# Designing a minibinder against a cupin mannose-6-phosphate isomerase

The binder covers a largely nonpolar surface of a cupin-superfamily mannose-6-phosphate isomerase from Bacteroidota. This surface combines proline-rich loops, a few strand residues and a helical region bearing phenylalanines. The 85-residue binder meets it with helices 2 and 3 and the loop between them.

Target sequence: MESQSKNEQLLILTDVIKVLVSNTETGNQYAIFEENVPPLGGPPPHTHPDEEVFYILEGEFEFIKNDLNHPFKALPGSVVHVGSNEVHTFKNVGKTPGKMIVMLTPGNLLDYFRAIGEPLTKNSDFPDLKKVPDFSQLNVEKVFQNAKAHNVAFIMPDIAKN

Starting binder: GFTPEEEEIIEELLAEMRAELEEEVAEYRRRLAAGEESEEEVEEKHEQKLLTITFTKYKQLVERVDASPSVLLSEVYRVVEEVLQ

Every structure and binding outcome here is predicted from a modeled interface, and none is measured. Each mutant is compared with its parent, the best design up to that point. Mutated residues belong to the binder, and the residues they touch belong to the target.

## Helix 2 and its neighbors

The first mutant combines Gln48 to Trp, Phe55 to Tyr and Val80 to Thr. Gln48 rests on Gln145; Phe55 on Pro44, Pro45, Phe144 and Met156; and Val80 on Met156, Pro157 and Ile159. With these mutations, the predicted association deteriorates sharply. Trp48 adds Glu141 and Phe144, but Tyr55 trades Pro45 and Met156 for Val140, and Thr80 keeps only Pro157. Thinner nonpolar packing may be responsible, though no single mutation can be blamed.

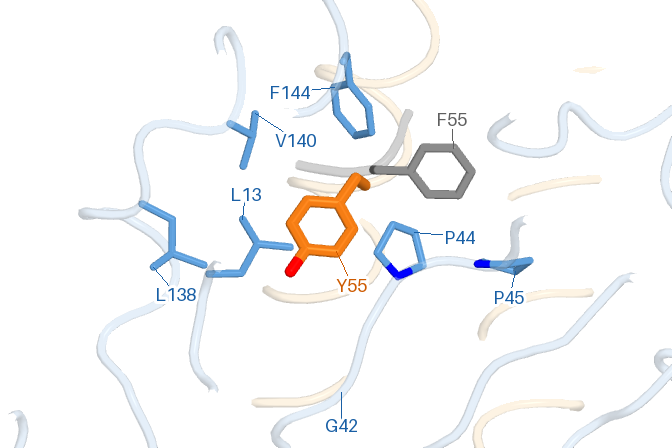
Phe55 to Tyr near Pro44, Pro45, Val140 and Phe144, with the old side chain gray, the new one orange and target residues blue. Dashes in these pictures mark polar contacts in a single prediction; some don't hold up in repeat predictions, and the text doesn't count them.

The next mutations are Leu51 to Ile, Ala67 to Ile and Gln85 to Gly. Leu51 sits against Phe144, Phe154 and Met156, the Ala67 backbone hydrogen-bonds to Lys91, and Gln85 touches Asn162. In predicted binding, this mutant is severely impaired. The model finds no reliable placement for it, so no contacts can explain the loss.

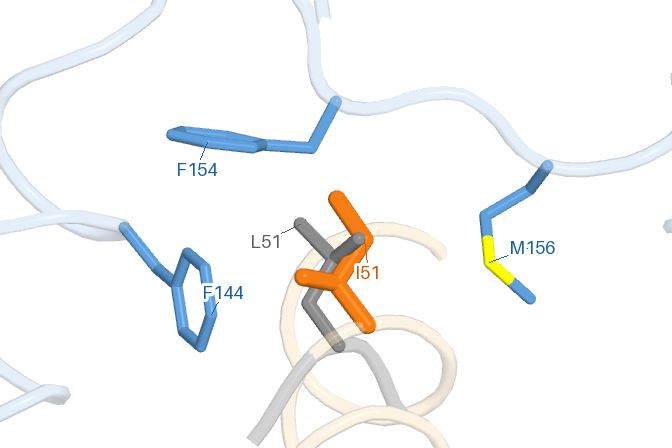
Leu51 to Ile beside target Phe144, Phe154 and Met156.

Another mutant carries Glu47 to Asn, Phe55 to Ile and Leu73 to Met. Glu47 has no lasting partner, Phe55 lies on the Pro44 and Phe144 patch, and Leu73 meets Pro45. Once these are made, the modeled interaction is badly undermined. The binding position is again uncertain, and losing the ring at 55 is only one possible cause.

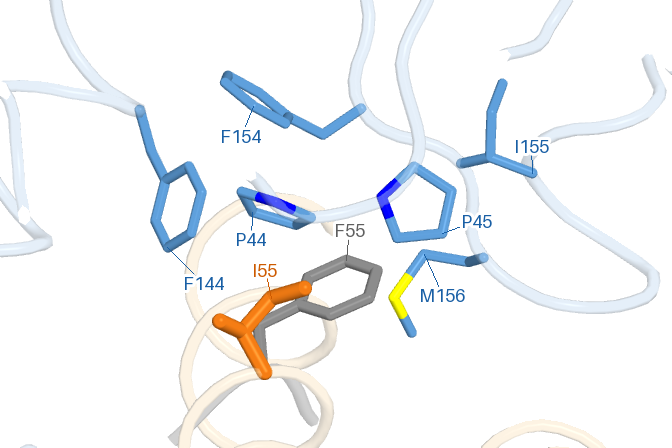
Phe55 to Ile near target Pro44, Pro45, Phe144 and Met156.

Leu51 to Ile is then tested alone, against Phe144, Phe154 and Met156. All told, the mutant is predicted to bind far more weakly. Ile51 keeps all three partners, while binder Ser70 loses its hydrogen bond to the backbone of target Leu68. Isoleucine branches nearer the backbone than leucine and may fit this site or the helix less well, although the contacts hardly explain so large a loss.

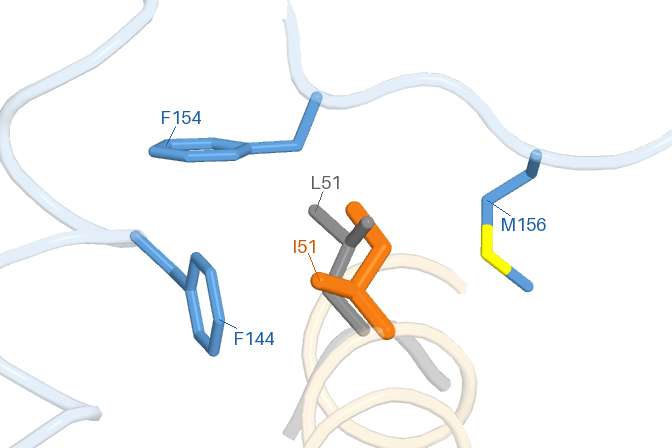
Leu51 to Ile with target Phe144, Phe154 and Met156.

Lys59 to Ala shortens a side chain that touches Phe135 and hydrogen-bonds to the Gly42 backbone. With this mutation, the predicted association improves, and the mutant becomes the parent. Ala59 retains Phe135, binder Tyr58 gains target Lys91, and binder Ser68 hydrogen-bonds to target Glu62, although the hydrogen bonds from binder Ala67 and Ser70 disappear. A charge in these nonpolar surroundings may have cost more than its hydrogen bond repaid.

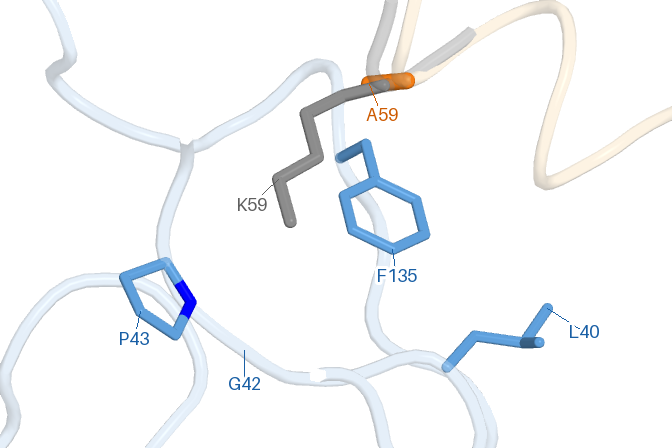
Lys59 to Ala near target Leu40, Gly42, Pro43 and Phe135.

## Helix 3 and the adjoining face

Leu84 to Lys alters the end of helix 3, where the leucine lies against Ile159. In predicted binding, the mutant is greatly impaired. Lys84 finds no stable partner, suggesting that this peripheral nonpolar contact matters and that a flexible, charged chain cannot replace it.

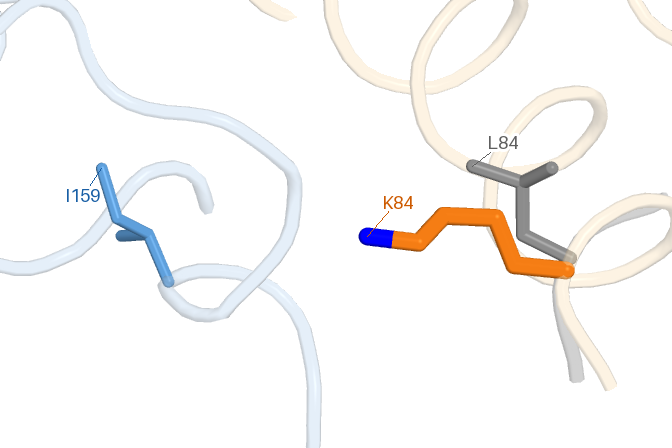
Leu84 to Lys beside target Ile159.

Glu43 to Gln, Phe55 to Tyr and Glu81 to Pro come together. In the parent, Glu43 forms a salt bridge with Lys161, Phe55 touches Pro44, Pro45 and Phe144, and Glu81 meets Pro157. Once these are made, the modeled interaction is undermined. The salt bridge goes, Tyr55 exchanges Pro45 for Val140, and Pro81 only grazes Pro157. Proline may also distort the helix, but these effects cannot be separated.

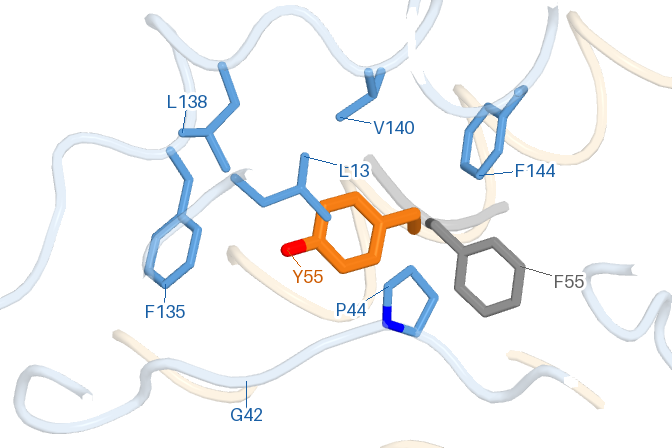
Phe55 to Tyr near target Pro44, Phe135, Val140 and Phe144.

The following mutant has Gln48 to Glu, Thr54 to Ala and Pro69 to Ile. Gln48 touches Gln145, Thr54 touches Met156, and Pro69 rests on the strand residues Glu62, Lys91 and Val93. All told, it is predicted to bind about as well as the parent, which is retained. Positions 48 and 54 keep their partners. Ile69 covers Glu62, Ile64, Thr89, Phe90 and Lys91, and its backbone hydrogen-bonds to Glu62, which proline cannot do as a donor. Contacts lost by binder Tyr58 and Val62 may offset these gains.

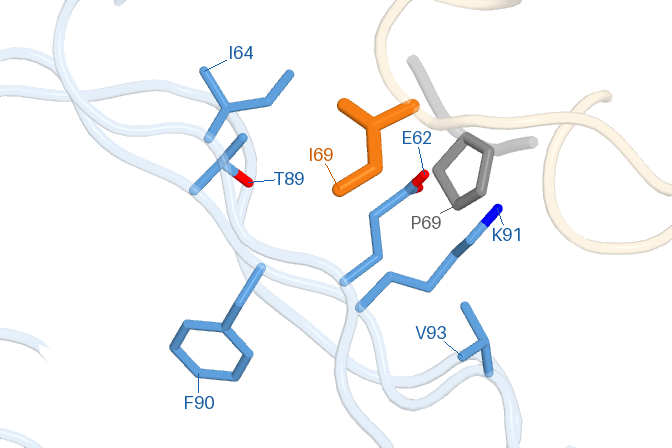
Pro69 to Ile against target Glu62, Ile64, Thr89, Phe90 and Lys91.

Pro69 to Ile returns at the same strands, with Glu75 to Leu and Tyr77 to Phe. Glu75 has no persistent contact, whereas Tyr77 touches Leu68 and Pro157 and hydrogen-bonds to the Ile155 backbone. With these mutations, the predicted association improves, and all three are carried forward. Ile69 makes the same contacts as before, Phe77 lies on Met156 and Pro157, and Leu75 stays off the target. Binder Ala67 and Ser70 recover their hydrogen bonds. Better seating of helix 3 is plausible, but no single mutation earns the credit.

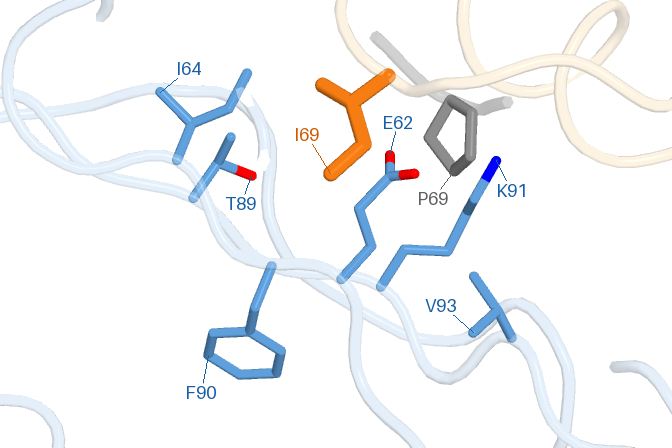
Pro69 to Ile among target Glu62, Ile64, Thr89, Phe90, Lys91 and Val93.

## The end of helix 2 and the connecting loop

Phe55 to Trp, Glu63 to Pro and Ala67 to Leu are tested next. Phe55 touches Pro44, Pro45, Phe144 and Met156, Glu63 meets Phe135, and the Ala67 backbone bonds to Lys91. In predicted binding, the mutant is impaired. Trp55 loses Met156, while the other two keep their contacts. The bulkier ring or a proline in helix 2 could be the cause.

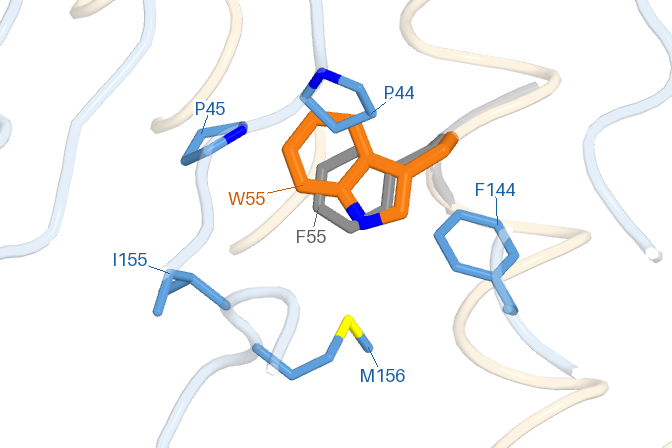
Phe55 to Trp near target Pro44, Pro45, Phe144 and Met156.

Asp66 to Asn removes a charge from a loop residue with no regular target partner. Once it is made, the modeled interaction is essentially preserved, and the parent stays. Asn66 also lacks a partner, which probably explains the indifference.

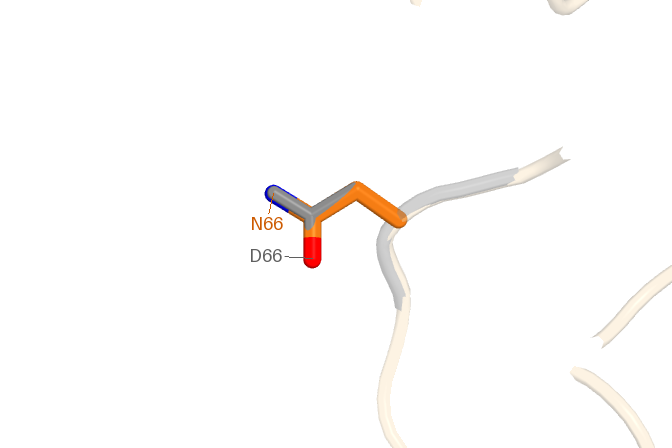
Asp66 to Asn, with no target residue close enough to be drawn.

Arg29 to Lys accompanies Phe55 to Tyr and Ala59 to Tyr. Arg29, in helix 1, makes no steady contact, Phe55 occupies its patch by Pro44, and Ala59 touches only Phe135. All told, the mutant is predicted to bind more strongly, and it becomes the parent. Lys29 remains unengaged. Tyr55 holds Pro44, Pro45 and Phe144 and hydrogen-bonds to the Ile155 backbone. Tyr59 spans Pro44, Phe135, Leu138 and Val140 and hydrogen-bonds to the Gly42 backbone, seemingly supplying the bond lysine made without its charge. Neither tyrosine is tested alone, and Tyr55 lacked its hydrogen bond in two earlier mutants that fared worse, so its value may depend on context.

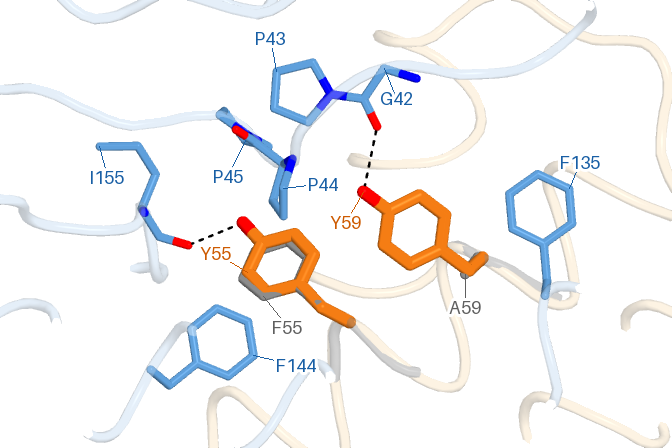
Phe55 to Tyr and Ala59 to Tyr near target Gly42, Pro44, Pro45, Phe135, Phe144 and Ile155.

Glu63 to Leu places a nonpolar side chain where the glutamate meets Phe135. With this mutation, the predicted association holds, and the parent is kept. Leu63 still touches Phe135 and binder Val62 gains target Leu40, suggesting that extra nonpolar surface adds little here.

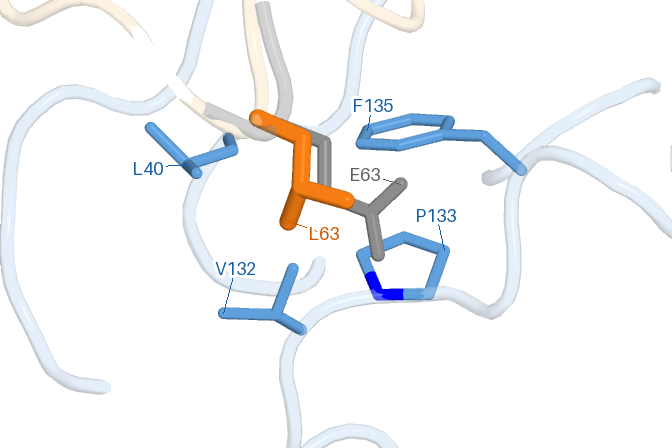
Glu63 to Leu near target Leu40, Pro133 and Phe135.

The next mutant combines Thr52 to Ile, Val62 to Ile and Glu63 to Asp. Thr52 brushes Val140, Glu141 and Phe144, and the other two touch Phe135. Predicted binding is about unchanged, so none is adopted. Ile52 sits more firmly on Glu141 and Phe144, Ile62 adds Leu40 and Lys91, and Asp63 keeps Phe135. These added contacts bring no evident net benefit.

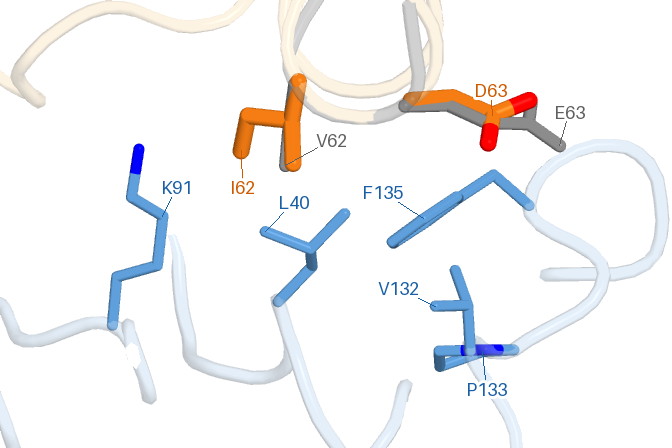
Val62 to Ile and Glu63 to Asp near target Leu40, Lys91, Pro133 and Phe135.

## The strand contact and the interface margins

Ser68 to Glu, Ile69 to Val and Leu73 to Phe alter the approach to the strands. Ser68 lightly touches Glu62 and Lys91, Ile69 covers the strand patch, and Leu73 meets Pro45. Once these are made, the modeled interaction is undermined. Phe73 adds Ile64, Leu68 and Thr89, but Val69 packs against only Ile64 and Lys91, and Glu68 approaches the like charge of target Glu62. Binder Ser70 also loses its hydrogen bond. Repulsion and reduced strand coverage may both contribute.

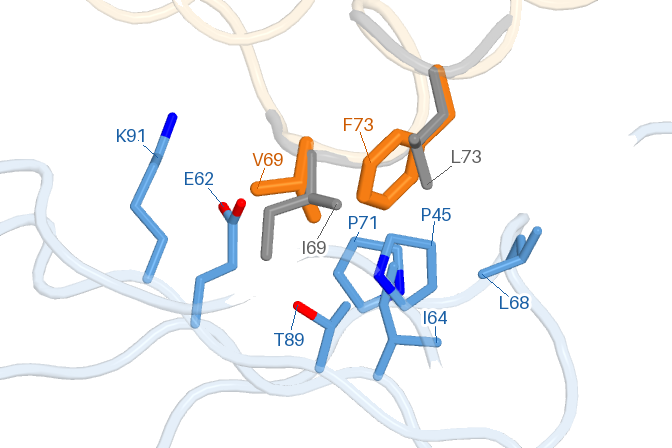
Ile69 to Val and Leu73 to Phe near target Pro45, Glu62, Ile64, Leu68, Thr89 and Lys91.

Gln48 to Leu replaces a polar residue that rests on Gln145. All told, the mutant is predicted to bind much like the parent, which stays. Leu48 also reaches Glu141 and Phe144, but this partly polar margin seems to offer little reward for it.

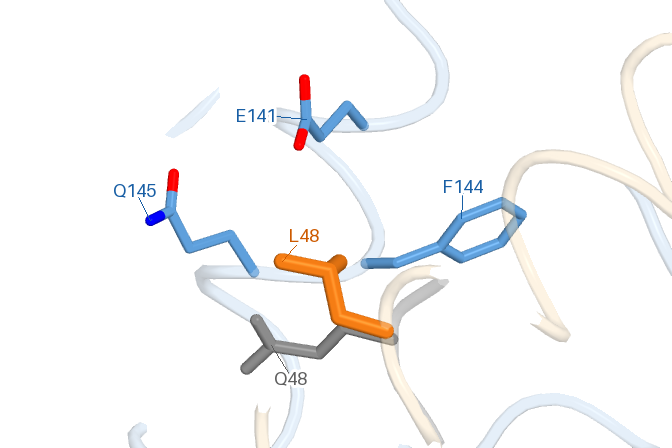
Gln48 to Leu beside target Glu141, Phe144 and Gln145.

Glu44 to Met, Thr52 to Val and Glu63 to Asn follow. Glu44 skims Lys148, Thr52 skims Val140, Glu141 and Phe144, and Glu63 touches Phe135. With these mutations, the predicted association holds, and the parent is retained. Met44 has no stable contact, Val52 settles onto the residues threonine skimmed, and Asn63 keeps Phe135, consistent with tolerant edge positions.

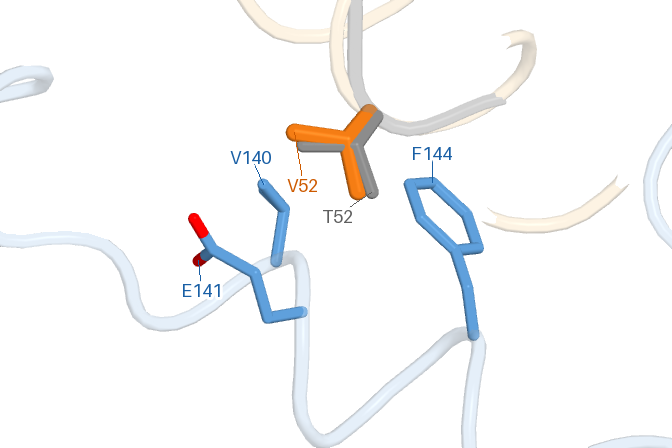
Thr52 to Val beside target Val140, Glu141 and Phe144.

Leu50 to Pro, Ala67 to Leu and Phe77 to Pro involve both helices and the loop. Leu50 grazes Met156 and Ile159, the Ala67 backbone bonds to Lys91, and Phe77 lies on Ile155 and Pro157. In predicted binding, the mutant is severely impaired. Leu67 keeps its bond and Pro50 still grazes Met156, but Pro77 loses Ile155, and binder Ser70 and Glu81 lose contacts too. A proline within each helix probably disrupts the binding face.

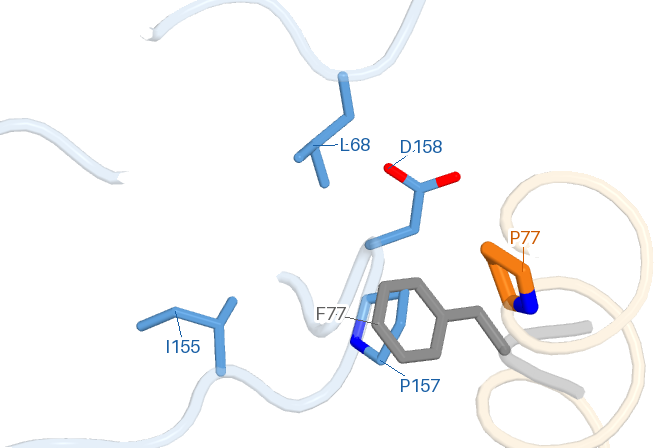
Phe77 to Pro near target Leu68, Ile155 and Pro157.

## What the target favors

The best design is the mutant that introduced Tyr59. It differs from the start by Lys29, Tyr55, Tyr59, Ile69, Leu75 and Phe77, and is predicted to bind far better, with a confidently modeled interface.

Final binder: GFTPEEEEIIEELLAEMRAELEEEVAEYKRRLAAGEESEEEVEEKHEQKLLTITYTKYYQLVERVDASISVLLSLVFRVVEEVLQ

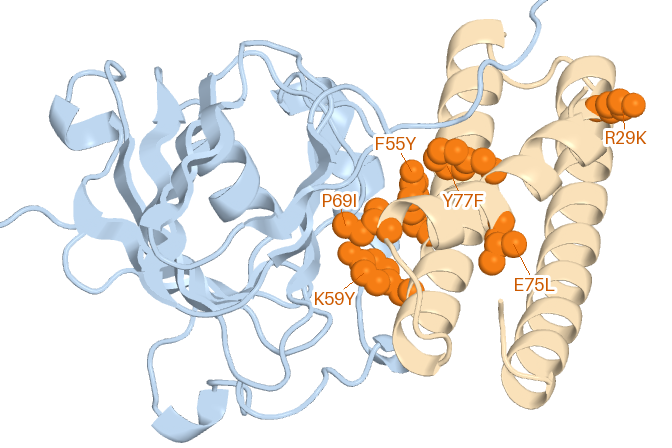
The final complex, with the target pale blue, the binder pale orange and side chains that differ from the start as orange spheres.

On binder helix 2, the predictions favor leucine at 51 against target Phe144, Phe154 and Met156. They also favor tyrosines together at 55 and 59, whose rings cover the target surface around Pro44, Phe135 and Phe144 while hydrogen-bonding to the Ile155 and Gly42 backbones.

On helix 3, they favor leucine at 84 against target Ile159. The best combination also has isoleucine at 69 on the strands, phenylalanine at 77 on target Ile155 and Pro157, and the original nonpolar Leu73 and Val80. Binder Ala67 and Ser70 add hydrogen bonds, while positions 48, 52, 63 and 66 tolerate several side chains without a predicted gain.

The predictions argue most directly against isoleucine at 51 and lysine at 59 or 84. On evidence from combined mutations, they also discourage prolines within the helices and an acidic residue at binder position 68, next to target Glu62.